A site made of helices, strands and loops poses a mixed chemical problem: a binder must shield exposed nonpolar side chains from water while leaving neighbouring charged and polar groups either solvated or paired. Here the site belongs to an HTH LytTR-type domain-containing protein from Bacillales, and the binder is a 63-residue helical minibinder. All structures and outcomes below are computed predictions, not laboratory measurements.

Target sequence, possibly a single domain of the protein: MKVSLDIDNDYDETTVTIHCKEVDDTIKEILDFLKGMETEFIVGKNGDMNYILKPNEVHFFRTEGDFVQAVTAKGTFKLKEKLYELEKLLPSNKFVRISKSVIANLHELSRFEASFNGTLCVYFKSGEKEYVSRHYVQAIKKALKMNRGKKE

Starting binder: HNSDEGLTEPERRRRRRRLASILFALAELFRIAAEHSGDSGDKLLYRLYAMMSTDKAIRVLNQ

In silico complex, binder last:
């Protein structure tokens, strides 16, 4: 097996290229392993320090000016990823976009209530609240219905 | 039997060794990537990936 590493400051992201005659079960396991690694951890910055975060530890992701923040019980962390990139990366059965600026962790939602102007307010187990714009209300209601049988 | 069904035990061992060899190579590449990363967050992530790759390789060999 030939292995090579190509390092250049002009690369924006790390890629893995596999050259093979066919995709057998060994190659499929490698691809699945690499994809699993990419989605298992994210890097967040708090002050000058970098932290490895598990997505399931995050209550919600929120845009703050030019950056996305991950809000956790341990603190708030600035991310390199944009919200649309996180939406593609995160498992859609665990995370739902609730506005143009927020992706919520479904397991961290405790309750929701309707506003009189057609918006929805959601509450997190940690005590934070966020407003769901009308465009996103159906997506979060569908996601909550899918999880309703588990809560008691 | 044109799938993995019906493989002999020697053939399964060769596949496990090939998979583990690739995972050990990945672990080495991730260690090198960590050493060459200027960003401390990337260093942490690549070191974690190296450990995960090594652990997976060992588990595959112990099947």
């Amino acid at each position: 097996m030939k292995v090579s590493l190509d390092i250049d400051n002009d690369y924006d992201e790390t890629t893995v290229t596999i050259h093979c005659k066919e995709v057998d079960d060994t190659i499929k396991e490698i691809l699945d392993f690499l994809k699993g690694m990419e989605t298992e951890f994210i890097v967040g910055k708090n002050g000058d320090m970098n932290y490895i975060l598990k997505p399931n530890e995050v209550h919600f992701f929120r845009t703050e000016g030019d950056f996305v923040q991950a809000v956790t019980a341990k603190g708030t962390f600035k991310l390199k990823e944009k919200l649309y990139e996180l939406e593609k990366l995160l498992p859609s059965n665990k995370f739902v976009r609730i506005s143009k600026s927020v992706i919520a962790n479904l397991h961290e939602l405790s309750r929701f209530e309707a506003s009189f102007n057609g918006t929805l307010c959601v509450y997190f187990k940690s005590g934070e609240k966020e407003y769901v714009s009308r465009h996103y209300v159906q997506a979060i209601k569908k996601a909550l219905k899918m999880n309703r049988g588990k809560k008691e | 039997h044109n799938s993995d069904e019906g493989l002999t035990e020697p053939e399964r061992r060769r596949r496990r060794r090939r998979l583990a060899s690739i995972l050990f190579a990945l672990a080495e590449l991730f260690r090198i990537a960590a050493e060459h990363s200027g960003d401390s967050g990337d260093k942490l992530l690549y070191r974690l990936y190296a450990m995960m790759s090594t652990d997976k390789a060992i588990r595959v060999l112990n099947q």

All substitutions are in the binder. Each variant is made from, and compared with, the best design so far, called the reference.

## Variant 1: G41Y and L44H

In binder helix 2, G41 grazes target V43 and N50, while L44 rests against target N50 and I52. The variant is predicted to underperform the reference by a wide margin and is dropped. No reliable bound arrangement emerges. Tyrosine may crowd the space around the glycine, or histidine may be too polar for target I52.

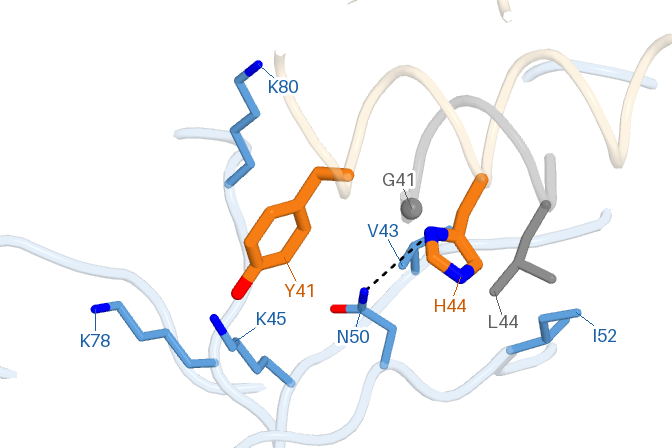
G41Y and L44H near target V43, N50, I52 and K80, with old side chains in gray, new ones in orange and target residues in blue. Only one of the repeated predictions is pictured each time, with dashes for its possible hydrogen bonds; some don't hold up in repeat predictions, and the text doesn't count them.

## Variant 2: S3P and Y46F

Binder S3 lies in a loop with no consistent partner, and Y46 in helix 2 hydrogen-bonds to target T14. The pair makes little difference to predicted binding, and the reference stays. P3 also finds no steady partner, while F46, lacking the hydroxyl, only brushes target T14. That hydrogen bond appears dispensable in this combination.

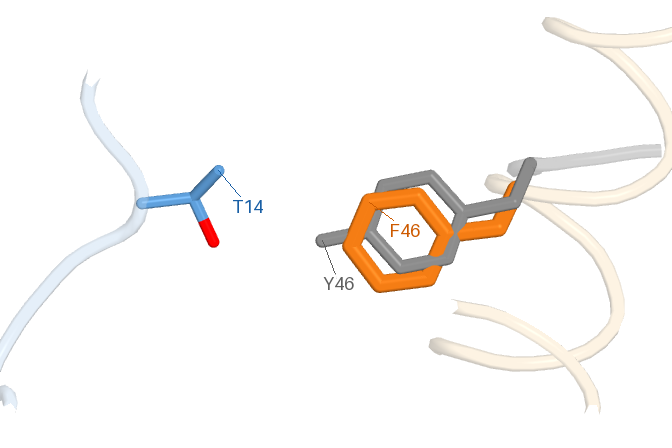
Y46F beside target T14.

## Variant 3: L19Q and L44Y

L19 in binder helix 1 lies against T26, E29 and I30 of a target helix, and binder L44 covers target N50 and I52. This binder is expected to bind far less avidly than the reference. It cannot be placed on the target with confidence. Polarity at position 19 or bulk at position 44 could each spoil a patch that leucine fills.

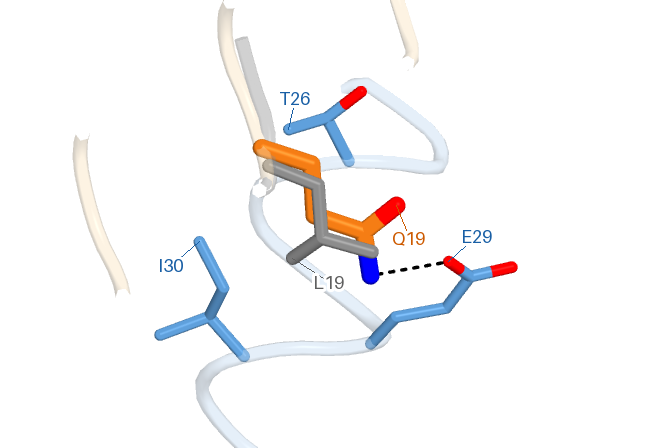
L19Q with target T26, E29 and I30.

## Variant 4: H36S and K56I

Binder H36, in helix 1, touches target I7, and binder K56, in helix 2, lies against target F33. Predicted binding worsens sharply, and the bound geometry becomes uncertain. Serine may be too short to reach target I7, and branched isoleucine may not follow the aromatic ring as lysine's flexible chain does.

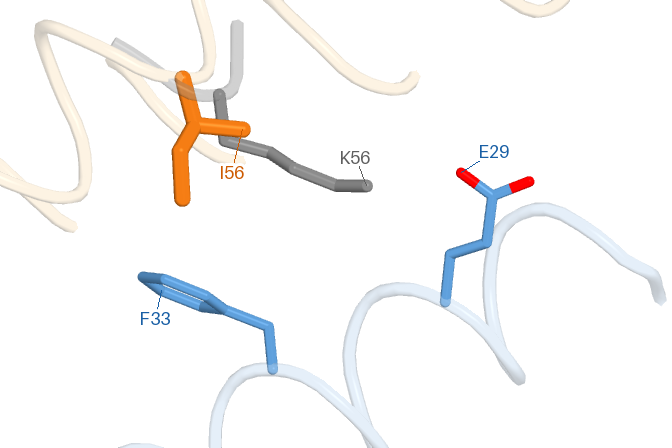
K56I near target E29 and F33.

## Variant 5: R18Q and D39E

R18 in binder helix 1 forms a salt bridge with target D24 and touches target T26, while binder loop residue D39 pairs with target K80. With these substitutions, the binder is expected to bind less tightly. Neither new residue holds a contact, and binder L23 loses target I30. Loss of the salt bridges is the likely cost; glutamate keeps the charge but apparently not the geometry.

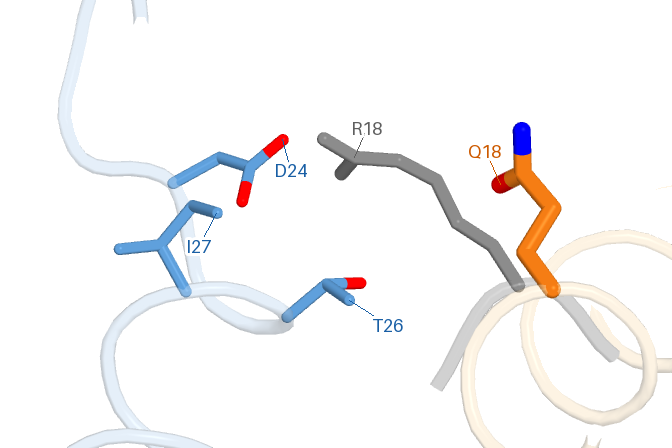
R18Q with target D24, T26 and I27.

## Variant 6: L19R and L29W

Both leucines belong to binder helix 1, where L19 meets target T26, E29 and I30, and L29 meets target V3. The variant's computed standing is below the reference.

R19 hydrogen-bonds to and lies against target T26 and pairs with target E29, but leaves target I30. W29 retains target V3. Binder F30 gains target L34, and binder K56 forms a salt bridge with target E29. The new polar contacts may not repay the lost nonpolar burial, although tryptophan's bulk could also be responsible.

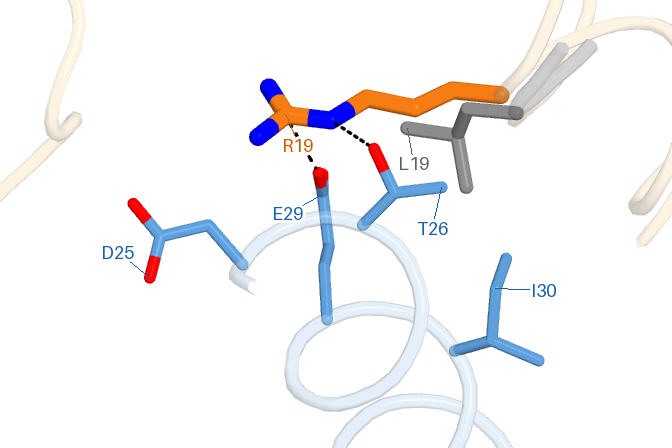
L19R among target D25, T26, E29 and I30.

## Variant 7: H36N and L48V

Binder H36 contacts target I7, and L48 in binder helix 2 contacts target F41 and I52. The substitutions leave modelled binding about the same and are not carried forward. N36 and V48 keep the same partners, suggesting that both sites accept a somewhat smaller side chain of similar character.

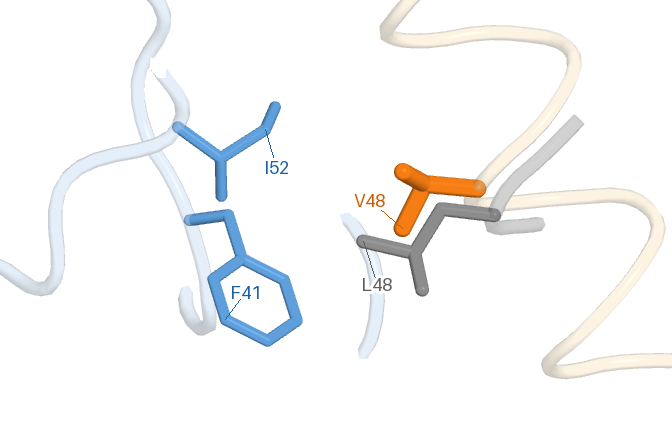
L48V beside target F41 and I52.

## Variant 8: L44I and K56E

Binder L44 sits against target N50 and I52, and binder K56 against target F33. The variant is predicted to bind less avidly than the reference. I44 keeps only target I52, E56 still touches target F33, and binder R15 gains a salt bridge to target E29. Isoleucine's different branching may fit less well, or the new carboxylate may be unfavorable near the acidic target helix.

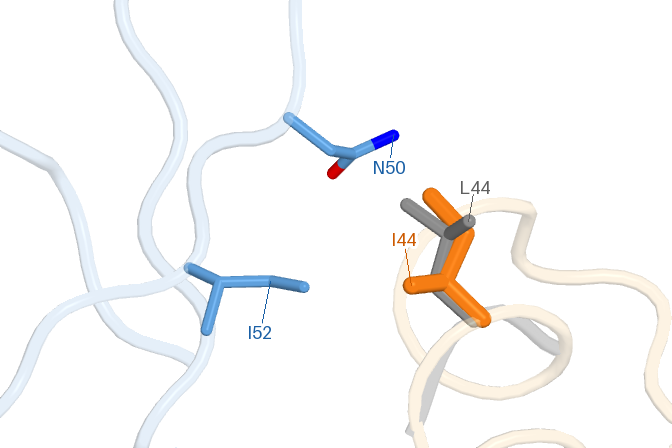
L44I with target N50 and I52.

## Variant 9: L48V and M52A

These positions lie one turn apart in binder helix 2, with L48 on target F41 and I52, and M52 on target M37 and F41. Predicted binding improves, and the variant becomes the reference.

V48 keeps both partners, while A52 keeps only target M37. Elsewhere, binder F30, L44 and Y49 gain target L34, Y51 and F41, respectively. Smaller side chains plausibly let the surfaces settle closer. The neutral result for L48V alongside H36N points toward M52A, but neither substitution is tested alone.

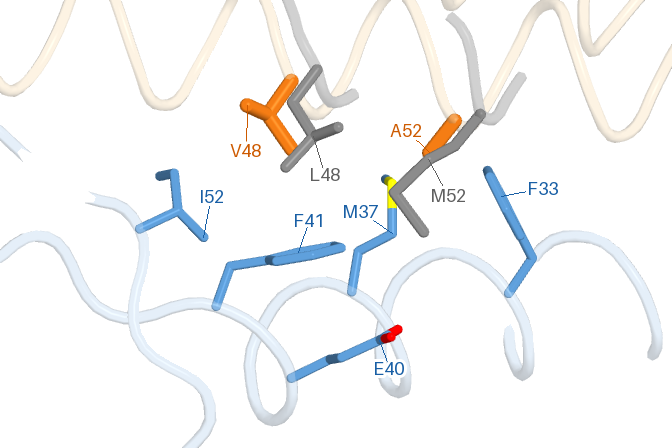
M52A and L48V with target F33, M37, E40, F41 and I52.

## Variant 10: L19H and S53T

Binder L19 covers target T26, E29 and I30, and S53 in binder helix 2 touches target F33. The binder is expected to bind less tightly. Both new residues keep the same partners, so the contacts do not explain the decline. Partly burying a polar histidine is one possible cost.

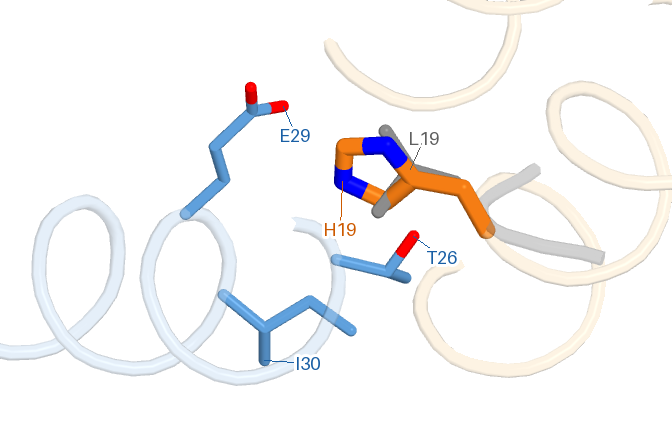
L19H beside target T26, E29 and I30.

## Variant 11: S3N and S53F

In the reference, binder S3 just brushes target D25, and binder S53 rests on target F33. The variant is predicted to fall far short of the reference.

N3 lies against target D25 and hydrogen-bonds to it, and F53 spreads over target F33, L34 and M37. However, binder L23 loses target F33, and binder F30 loses target L34 and M37. The new ring seems to displace helix 1 from surface that it already covers.

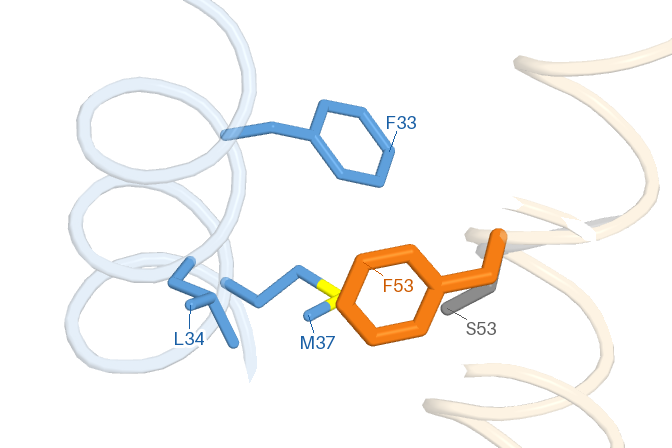
S53F with target F33, L34 and M37.

## Variant 12: F30I and L45V

F30 in binder helix 1 covers target L34 and M37, and L45 in helix 2 covers target F41 and V43. The pair severely hurts predicted binding, leaving no dependable model of the complex. Both replacements are nonpolar, so shorter reach or the lower helix propensity of β-branched residues may be the cause.

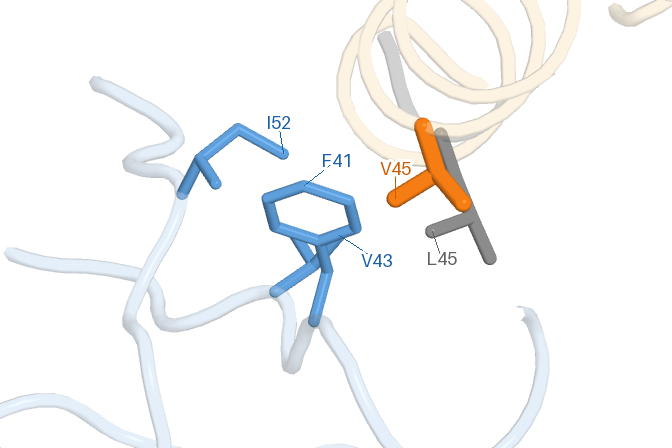
L45V near target F41, V43 and I52.

## Variant 13: S21T and D39L

S21 in binder helix 1 has no regular partner, whereas binder D39 pairs with target K80. This binder is expected to bind less avidly than the reference. T21 grazes target M1, L39 makes no lasting contact, and binder A52 loses target M37. Leucine cannot form the salt bridge, which is a likely part of the cost.

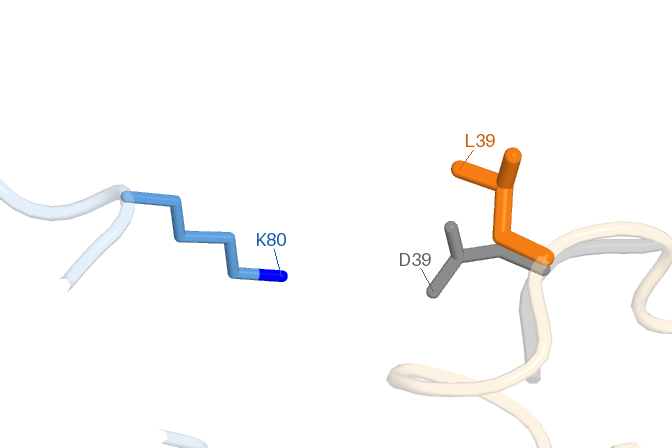
D39L beside target K80.

## Variant 14: S3P and A33V

Binder S3 lightly touches target D25, and A33 in binder helix 1 lightly touches target L5. Computed binding improves, and both substitutions join the reference.

P3 now rests against target D25, while V33 grazes target L5 and T14. Proline may stiffen the loop, and valine may fill a little spare room. S3P brings no gain alongside Y46F in the earlier background, and the credit here cannot be divided.

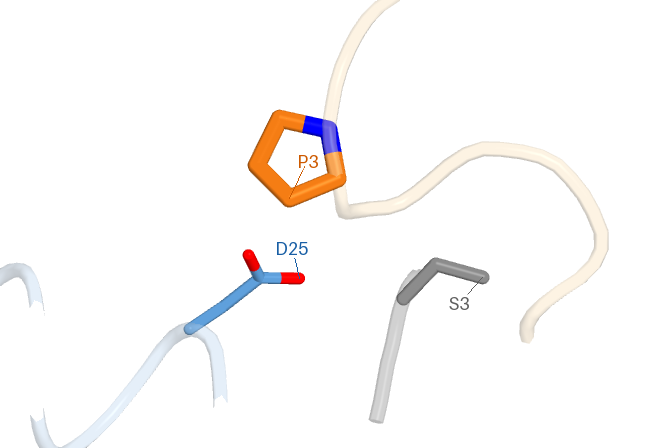
S3P beside target D25.

## Variant 15: R18Y and D39T

Binder R18 pairs with target D24 and lies on target T26, and binder D39 pairs with target K80. The binder is expected to bind less tightly. Y18 keeps only target T26, T39 has no stable partner, and binder A52 gains target F41. As in variant 5, both salt bridges disappear, which probably outweighs the added packing.

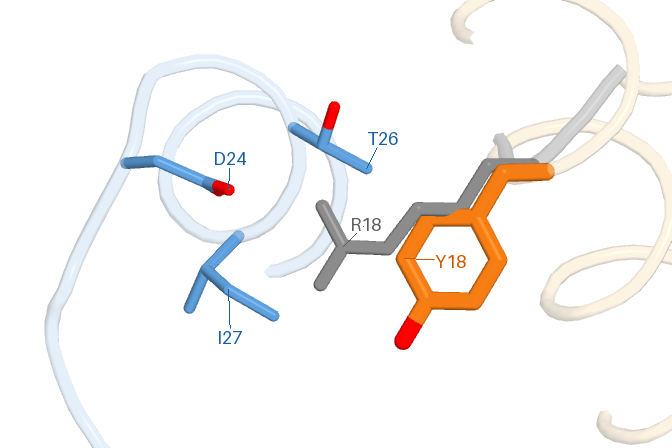
R18Y with target D24, T26 and I27.

## Variant 16: A25L and D39K

A25 in binder helix 1 skims target M1 and V3, and binder D39 forms its salt bridge with target K80. The variant is predicted to underperform the reference. L25 makes the same marginal contacts despite its size, and K39 holds none. Charge reversal near target K80 is the simpler explanation, consistent with the other replacements of binder D39.

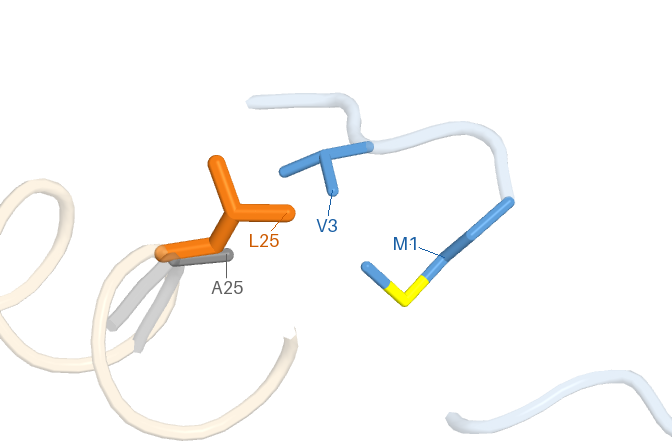
A25L near target M1 and V3.

## Variant 17: F30R and V48L

Binder F30 lies on target L34 and M37, and binder V48 on target F41 and I52. The substitutions greatly hurt modelled binding, and no trustworthy placement results. Leucine at position 48 is accommodated in the starting design, so suspicion falls mainly on arginine, which brings a charge to a nonpolar patch.

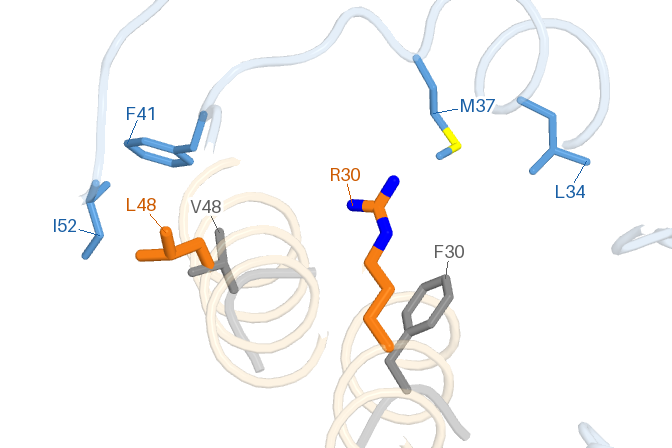
F30R and V48L with target L34, M37, F41 and I52.

## Variant 18: L45A and A52L

Binder L45 contacts target F41 and V43, and binder A52 contacts target M37. The variant is predicted to bind less avidly than the reference. A45 keeps only target F41, L52 adds no partner beyond target M37, and binder L44 loses target Y51. Alanine may leave a gap, while renewed bulk at position 52 may hold the surfaces apart.

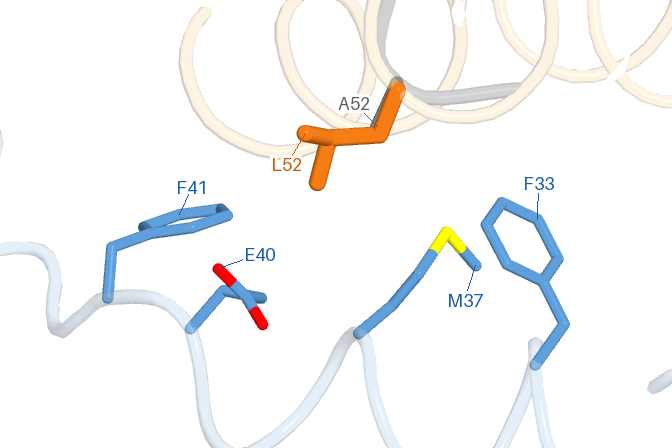
A52L among target F33, M37, E40 and F41.

## Variant 19: I22V and L26H

In binder helix 1, I22 touches target M1 and I30, and L26 also touches target I30. Predicted binding worsens greatly, and the reference stays. The complex is too uncertain to assign new contacts. Shortening one side chain and making the other polar probably disrupts the nonpolar cover over target I30.

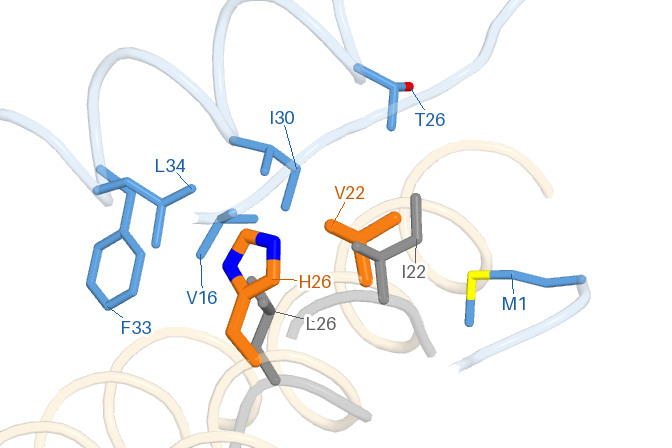
I22V and L26H, laid onto the earlier design's pose, near target M1, V16, T26, I30, F33 and L34.

## Final design

The best design overall is variant 14: HNPDEGLTEPERRRRRRRLASILFALAELFRIVAEHSGDSGDKLLYRVYAMASTDKAIRVLNQ

It differs from the start by S3P, A33V, L48V and M52A. It is predicted to bind far better than the starting binder, and its interface is modelled with confidence.

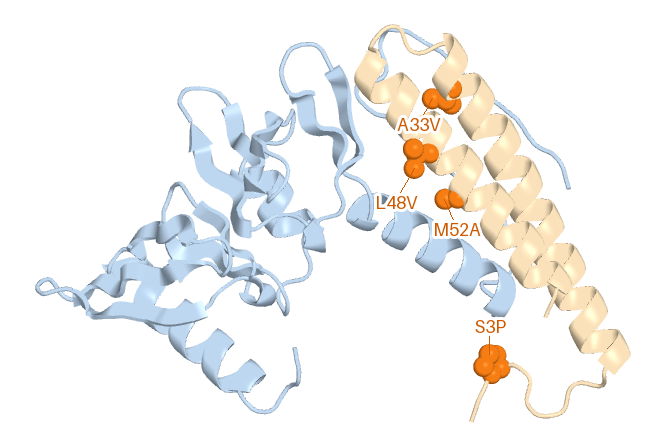
The whole final complex, with the target in pale blue, the binder in pale orange and side chains that differ from the start as orange spheres.

## What the predictions favor

Because substitutions come in pairs, preferences at single positions are inferences. The predictions favor a broad nonpolar face across both binder helices. In helix 1, L19, I22, L23 and L26 surround target I30, and the ring of F30 covers target L34 and M37. In helix 2, L44, L45, V48 and Y49 together cover target F41, V43 and N50 to I52. Variants that put polar or charged residues at binder positions 19, 26, 30 or 44, or shorten L45, all fare worse.

Small side chains are favored beside these larger ones: valine at binder position 48, alanine at 52 and serine at 53. Bulk at 52 or 53 is best avoided, since it can come at the expense of neighbouring contacts. Proline at 3 and valine at 33 are favored together.

Among polar contacts, the predictions favor keeping binder R18 paired with target D24 and binder D39 with target K80, where even glutamate loses the bridge. They also favor lysine at binder position 56, beside target E29 and F33. Extra hydrogen bonds or salt bridges should not be bought at the cost of existing nonpolar packing.